Student: This site on the HIRAN domain-containing protein from Nitrosospira briensis mixes acidic and basic side chains with a few hydrophobic ones, many on loops. How does a binder cover such a surface when burying an unpaired charge is costly?

The target sequence is: MPLRKNPIPQNVYEWPEHSDEFDIVGELHYQSAIKLLAGANDEHVRSKEYRAFLIPENDNPYDDKAIRVDIEGMVVGYLSREDARSFRRRLGAKKLVNKTTACNAYVTGGRTRNGQKCVYGICLNIKEFGW

The starting 74-residue minibinder is: SSFRHFLIIIDSDGNVTVIELTYREYKRIRRLARDGKLVDDDNYILDQYYDPDAYYLRFRFSDGTTLTFIIIEV

The two are predicted to dock like this:
């Protein structure tokens, strides 16, 4: 089955790069897409930086507050329910309600060590929630 | 926030430990579990299950240990 590619958003707000490492969830369901981005199975390949899009998915039948994460037009995961709601508050504070925004991201994991299998993950370089 | 975070550990002998975590502890420990860094080198992830609603994430390790991360919306 070919991977579906979404249109690349244009003219979106860019979140400032932050040293925090903000993990997303659901990557297990998008491993094929993430492997394409990362050049999977080569633990010597340097991790690339990507432009991730944070997309309010208001028509999601399971959670109408979901925030989808796309890289290069491919879904790579979602913010957790908790993080999605916090992120929507952050959008509100910036007067960006329901707007797609972008941030820096990189791929983590995916290496094999002594029989250990690590799945790929996605980390966003935006400020974490909670203190 | 209206979320509470728990980690349930079932070790290889079947002993159960329940730990309430702060948001930041939950995120950090979840990352370490995903990356295989919570266990020694001979113990690796056999499978993962992620609840589509993000309430529930479970890892099963080769030694029989399970880690279950739970978010409760209150």
């Amino acid at each position: 089955m070919p991977l579906r590619k979404n249109p690349i958003p244009q003219n979106v707000y860019e979140w400032p790069e932050h040293s925090d490492e903000f993990d997303i969830v659901g990557e297990l369901h998008y491993q094929s897409a993430i492997k394409l981005l990362a050049g999977a199975n080569d633990e010597h390949v340097r991790s690339k930086e990507y432009r991730a899009f944070l997309i309010p998915e208001n028509d999601n039948p399971y959670d109408d507050k979901a925030i989808r994460v796309d890289i290069e037009g491919m879904v790579v995961g979602y913010l957790s329910r908790e993080d999605a709601r916090s992120f929507r508050r952050r959008l509100g504070a910036k007067k960006l309600v329901n707007k797609t925004t972008a941030c820096n991201a990189y791929v983590t994991g995916g290496r094999t060590r002594n029989g250990q299998k690590c799945v790929y993950g996605i980390c966003l370089n935006i400020k974490e929630f909670g203190w | 926030s209206s979320f509470r975070h728990f980690l349930i550990i079932i070790d290889s002998d079947g002993n159960v430990t329940v730990i309430e975590l702060t948001y930041r502890e939950y995120k950090r420990i979840r990352r370490l579990a995903r990356d295989g860094k919570l266990v020694d080198d001979d113990n690796y992830i056999l499978d993962q299950y992620y609840d589509p609603d993000a309430y529930y994430l479970r890892f099963r390790f080769s030694d029989g240990t399970t880690l279950t991360f739970i978010i409760i919306e209150v």

Tutor: We can judge each variant against the best design so far. All structures and outcomes here are a model's predictions, plausible but unverified by experiment.

Student: The start has no reliable pose, so its loop residues F3 and D41 have no assignable contacts. Is F3H/D41P predicted to be a stronger binder, a weaker one, or no different?

Tutor: A weaker one, by prediction. Its pose is also uncertain, so contacts cannot say why.

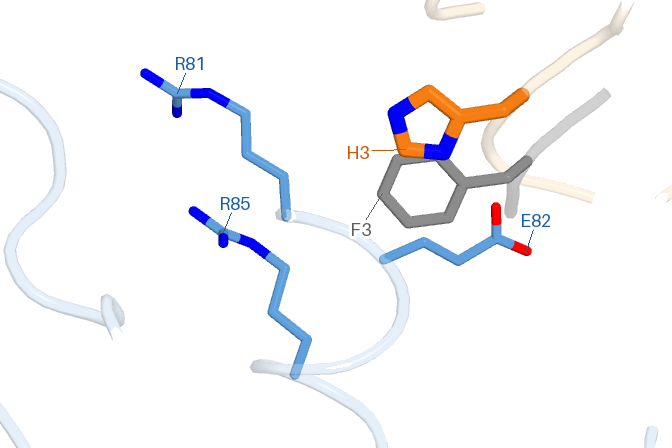
Binder mutation F3H, with the old side chain in gray, the new in orange, and target R81, E82 and R85 in blue. Here and below, any dashes link polar atoms that lie close in one sampled model; only those that persist from model to model count as bonds in the text.

Student: Binder R30 and R31, in helix 1, likewise have no known partners. Does R30M/R31N tighten or loosen the modelled complex?

Tutor: It loosens it. There is still no dependable pose to interpret, and we keep the start.

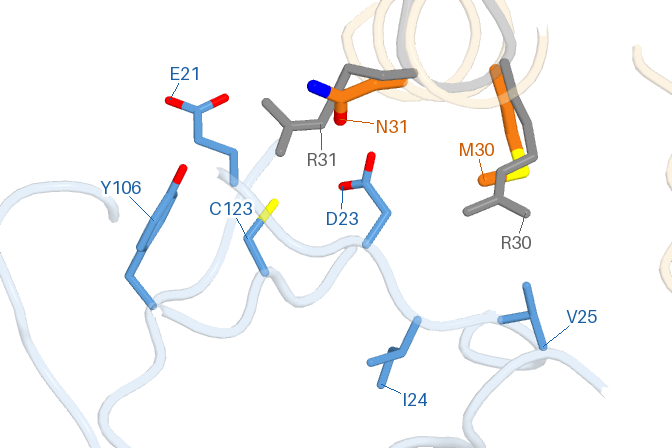
Binder R30M/R31N, with target E21, D23, I24, V25, Y106 and C123.

Student: D53N/F59Y changes a loop and strand 4 of that same unplaced binder. Is it expected to strengthen binding?

Tutor: Yes, greatly, and it becomes the best design so far. A credible pose appears, with a backbone hydrogen bond between binder N53 and target R81, while binder Y59 makes no lasting contact. Removing a charge or adjusting the fold may help, but neither mutation can be credited alone.

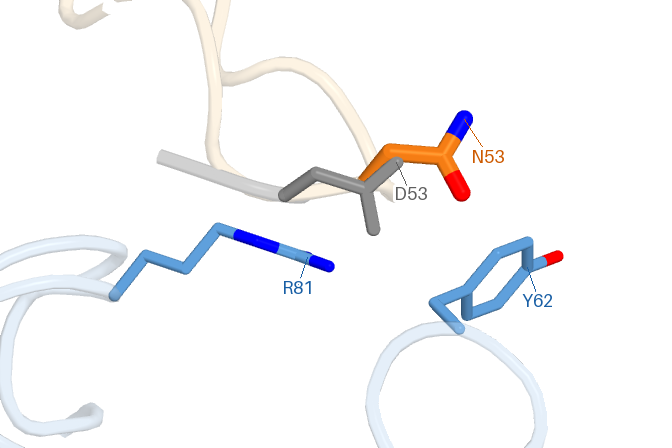
Binder D53N, with target Y62 and R81.

Student: Binder F3 now rests against target R81, E82 and R85, and binder loop residue D42 shares a backbone hydrogen bond with target N114. Does F3M/D42F cost us anything?

Tutor: Yes, much predicted binding is lost. F42 keeps the bond and adds packing against N114, but M3 misses R85, and binder D41 loses its salt bridge to target R113. A flat ring may cover that target helix better than flexible methionine, though either mutation could be responsible.

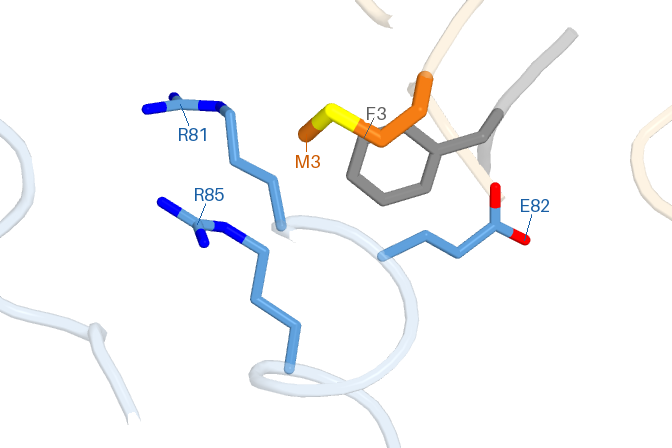
Binder F3M, with target R81, E82 and R85.

Student: Binder R34, in helix 1, forms a salt bridge with target D23, hydrogen-bonds to T108 and lies against V119 and G121. Does replacing it along with that phenylalanine, in F3L/R34A, leave modelled binding unchanged?

Tutor: No, predicted binding falls sharply and the pose becomes unreliable. Alanine offers neither arginine's charged tip nor its long packing stem, a plausible cause, although F3L may contribute.

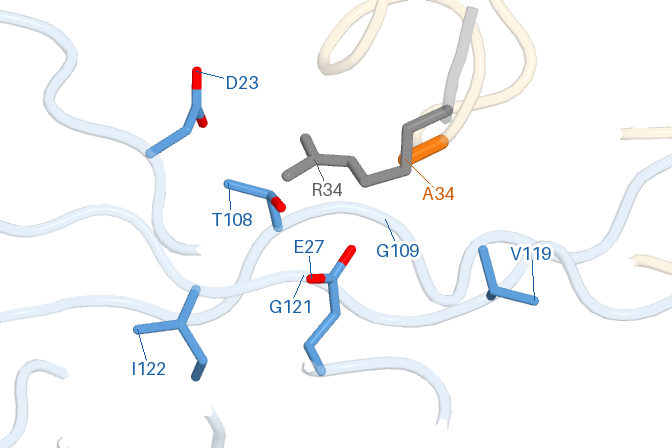
Binder R34A, with target residues including D23, T108, V119 and G121.

Student: Binder D35, in helix 1, grazes target G109 and R113, while binder E73, in strand 5, grazes target R81 and R85. Where does the prediction put D35E/E73K: stronger, weaker or unchanged?

Tutor: Much weaker in the model, with no trustworthy pose. Lysine near the target's arginines could be repelled, but there are no contacts to confirm that or to clear D35E.

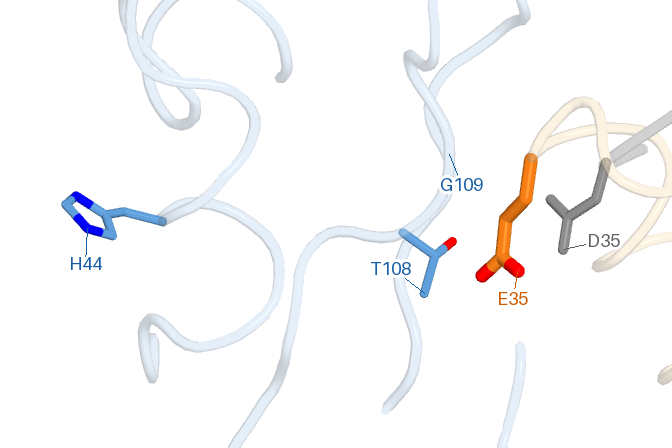
Binder D35E, with target H44, T108 and G109.

Student: In the binder's loops, D41 pairs with target R113 and P52 leans on target Y62. Is the computed complex tighter or looser with D41Y/P52G?

Tutor: Looser. Neither new residue holds a contact, and the binder shifts, rearranging its helix's salt bridges and losing the hydrogen bond from its R34 to target T108. Giving up the aspartate's charge pair may matter, but the mutations are not separated.

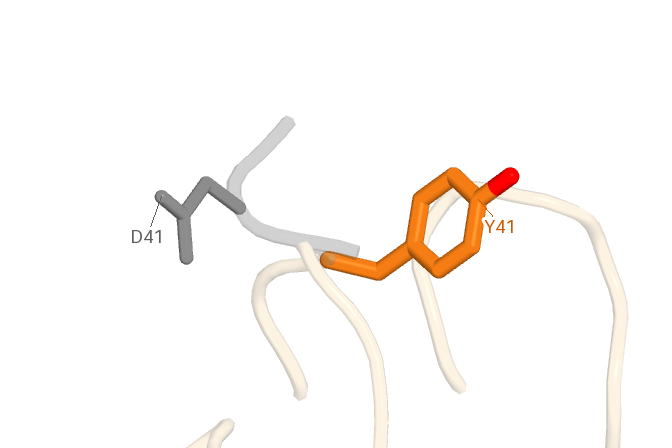
Binder D41Y, with the old binder laid onto the new pose and no target residue close enough to draw.

Student: R34L/V39A replaces the binder arginine that reaches target D23 and T108, plus a loop valine that brushes target R113. Is it predicted to strengthen binding?

Tutor: No, predicted binding is far weaker, and the pose is again unresolved. Both variants lacking R34 fare this way, which suggests that hydrophobic bulk cannot replace its polar tip, although each carries another mutation.

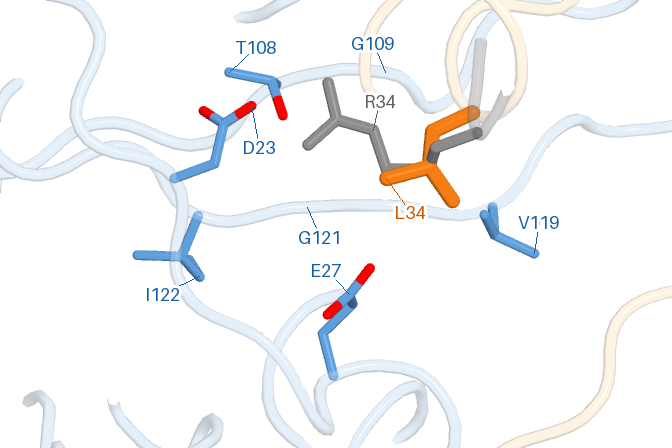
Binder R34L, with target residues including D23, T108, V119 and G121.

Student: Binder R31 forms salt bridges with target E21 and D23, and binder F3 covers target R81, E82 and R85. Is there a price for F3Y/R31L?

Tutor: Yes, predicted binding drops. Y3 touches only E82, and L31 sits against target E21 and C123 without pairing any charge. Binder K27 and R30 pick up D23, apparently without making up the loss. This acidic patch probably prefers arginine, though the reduced coverage at position 3 could also explain the result.

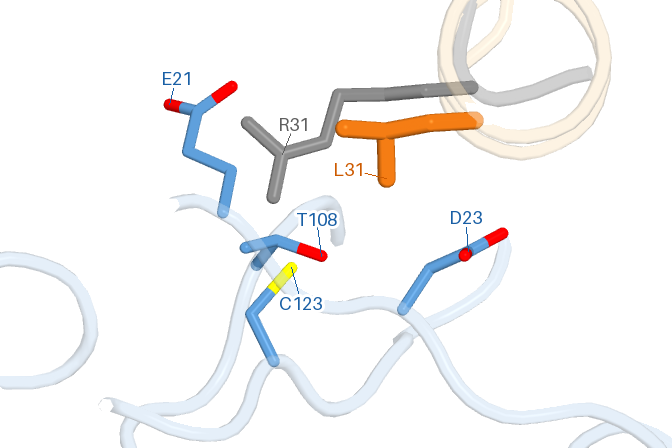
Binder R31L, with target E21, D23, T108 and C123.

Student: In binder strand 3, Y44 lies against target N114 and Q116, and Y49 just reaches target L28. Does computed binding stay the same with Y44I/Y49L?

Tutor: No, it is expected to go down. I44 retains only Q116, L49 has no persistent partner, and backbone hydrogen bonds to target N114 and R81 disappear. The shorter aliphatic side chains may span this surface less well than tyrosines.

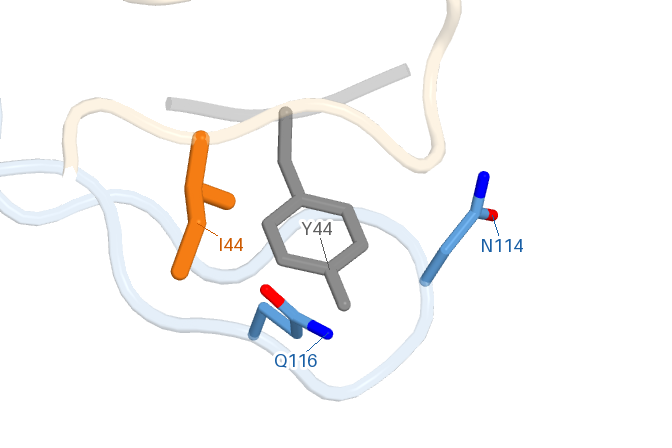
Binder Y44I, with target N114 and Q116.

Student: Binder Y23, in helix 1, contacts target E82 and F129 and hydrogen-bonds to D83. Binder A54, in strand 4, skims target R81. Would the prediction class Y23K/A54Y as stronger, weaker or the same?

Tutor: Weaker, as modelled. K23 makes a salt bridge with D83 but loses F129, while Y54 meets target Y78 and R81. An exposed charge pair may not repay lost aromatic packing, or the larger residue at 54 may fit poorly.

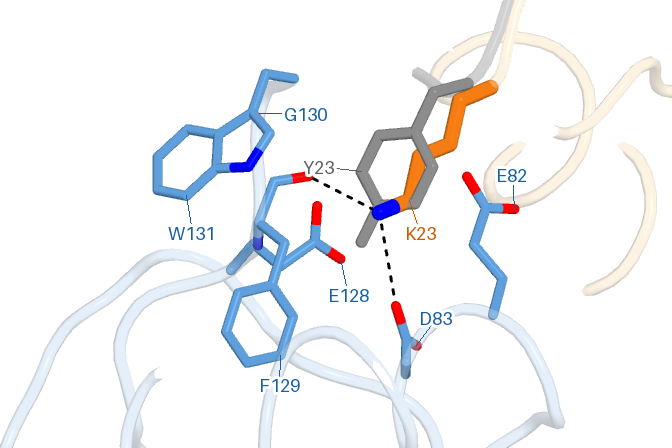
Binder Y23K, with target residues including E82, D83 and F129.

Student: Binder Y55, in strand 4, lies against target R81 and hydrogen-bonds to it, while binder E73 only skirts R81 and R85. Does Y55L/E73W tighten or loosen the predicted complex?

Tutor: It loosens it considerably. L55 disengages, W73 hardly reaches R81, and binder H5 loses target E82. Leucine has neither tyrosine's ring nor its hydroxyl, which may explain the loss, though tryptophan's bulk could share the blame.

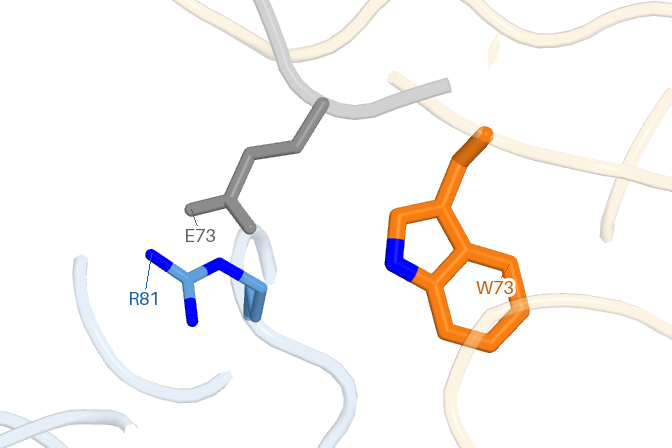
Binder E73W, with target R81 and the old binder laid onto the new pose.

Student: Binder loop residue K37 sits near the similarly charged target R111, and binder L46, in strand 3, has no regular target partner. Is K37L/L46I expected to improve binding?

Tutor: Yes, likely, and it becomes the best design so far. L37 lightly touches target R111 and R113, and I46 stays out of contact. Relief of repulsion is a reasonable inference, though L46I could act through the fold. The gain comes despite binder R34 losing its salt bridge to target D23.

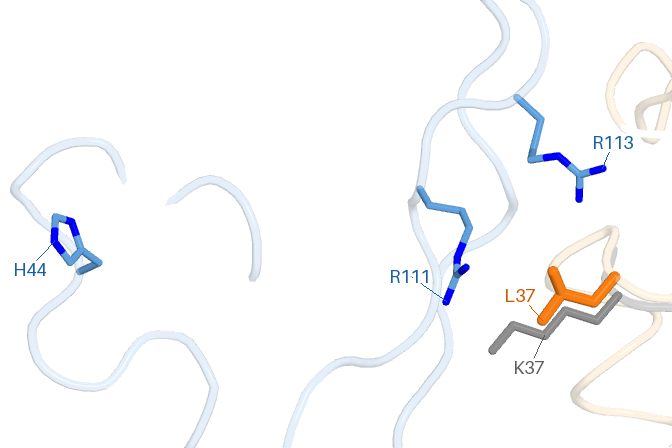
Binder K37L, with target H44, R111 and R113.

Student: Binder R28, in helix 1, makes no sustained contact, and binder Q48, in strand 3, rests on target L28. Do we lose anything with R28F/Q48Y?

Tutor: No, predicted binding roughly holds, but the variant is not carried forward. Y48 reaches target V119 as well as L28, while F28 finds no partner. Binder R24 loses its salt bridge to target E128, so gains and losses may cancel.

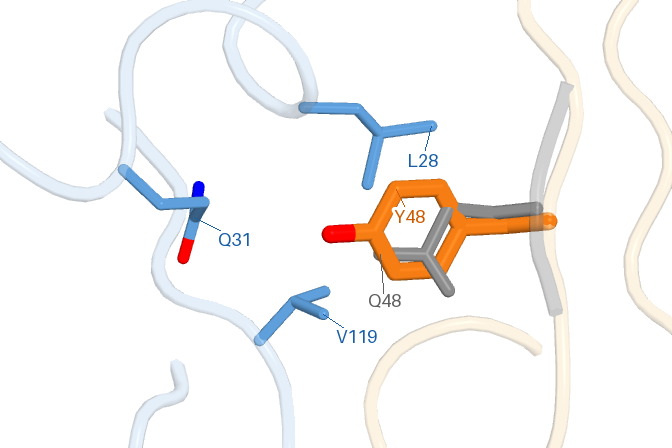
Binder Q48Y, with target L28, Q31 and V119.

Student: Neither binder S2, in a loop, nor I19, in strand 2, consistently touches the target. Does S2E/I19R leave predicted binding as it is?

Tutor: No, computed binding drops steeply. The new residues also stay off the target, so direct contacts do not explain it. Salt bridges rearrange elsewhere, and arginine in place of a hydrophobic strand residue might disturb the binder's fold.

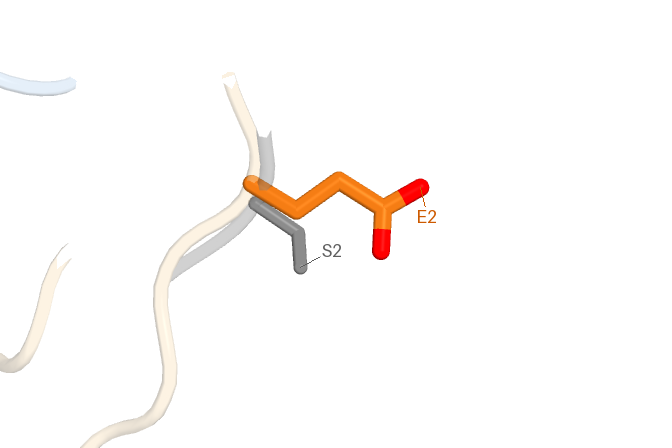
Binder S2E, with no target residue near enough to draw.

Student: Binder Q48 still meets target L28, and binder P52 meets target Y62. Which bin is Q48Y/P52G predicted to go in: stronger, weaker or no change?

Tutor: Stronger, by prediction, and it is kept. Y48 spans target L28 and V119, G52 gives up Y62, and binder R30 gains target V25 and the backbone of D23. Glycine may let the loop relax so that the tyrosine's packing pays off. Neither mutation brings a gain in its earlier pairing, so context probably matters.

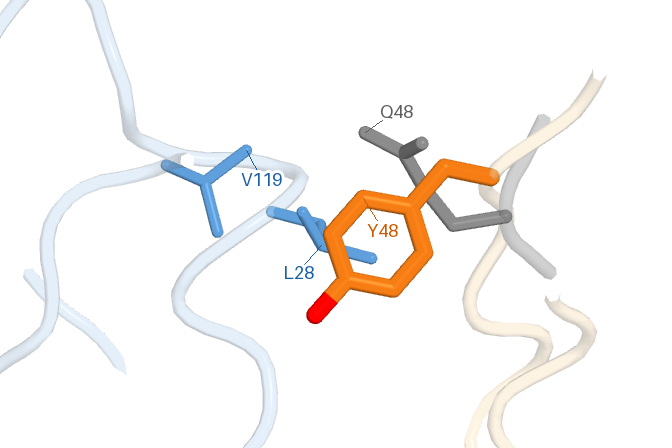
Binder Q48Y, with target L28 and V119.

Student: Which design is best overall?

Tutor: This one, carrying K37L/L46I/Q48Y/P52G/D53N/F59Y. It has a confidently modelled interface and is predicted to bind far better than the start.

Its sequence is: SSFRHFLIIIDSDGNVTVIELTYREYKRIRRLARDGLLVDDDNYIIDYYYDGNAYYLRYRFSDGTTLTFIIIEV

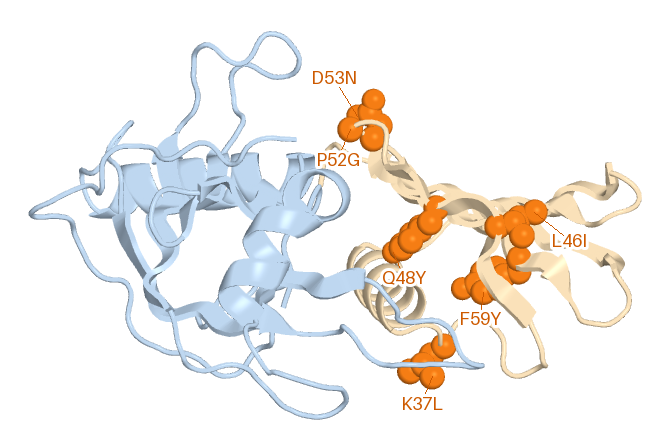
The final complex, with the target in pale blue, the binder in pale orange and the side chains that differ from the start as orange spheres.

Student: What does this target want from a binder?

Tutor: The predictions favor long basic side chains along binder helix 1, facing the target's acids. Binder K27 pairs with target E128, and R31 with target E21 and D23. Binder R34 combines charge pairing, hydrogen bonding and packing at target D23, T108 and V119.

They also favor aromatic rings. Binder F3 covers the target helix at R81, E82 and R85, while binder Y23 hydrogen-bonds to target S80 and D83. Binder Y48, Y50 and Y55 gather around target L28, and backbone hydrogen bonds join binder D41 and I45 to target N114 and Q116. Near target R111, a neutral residue appears preferable at binder position 37.

They argue against removing the helix's contacting arginines, replacing F3, Y23, Y44 or Y55, placing lysine beside the target's arginines, or assuming that positions off the interface are free to change. Because the mutations come in pairs, each single-position preference remains an inference.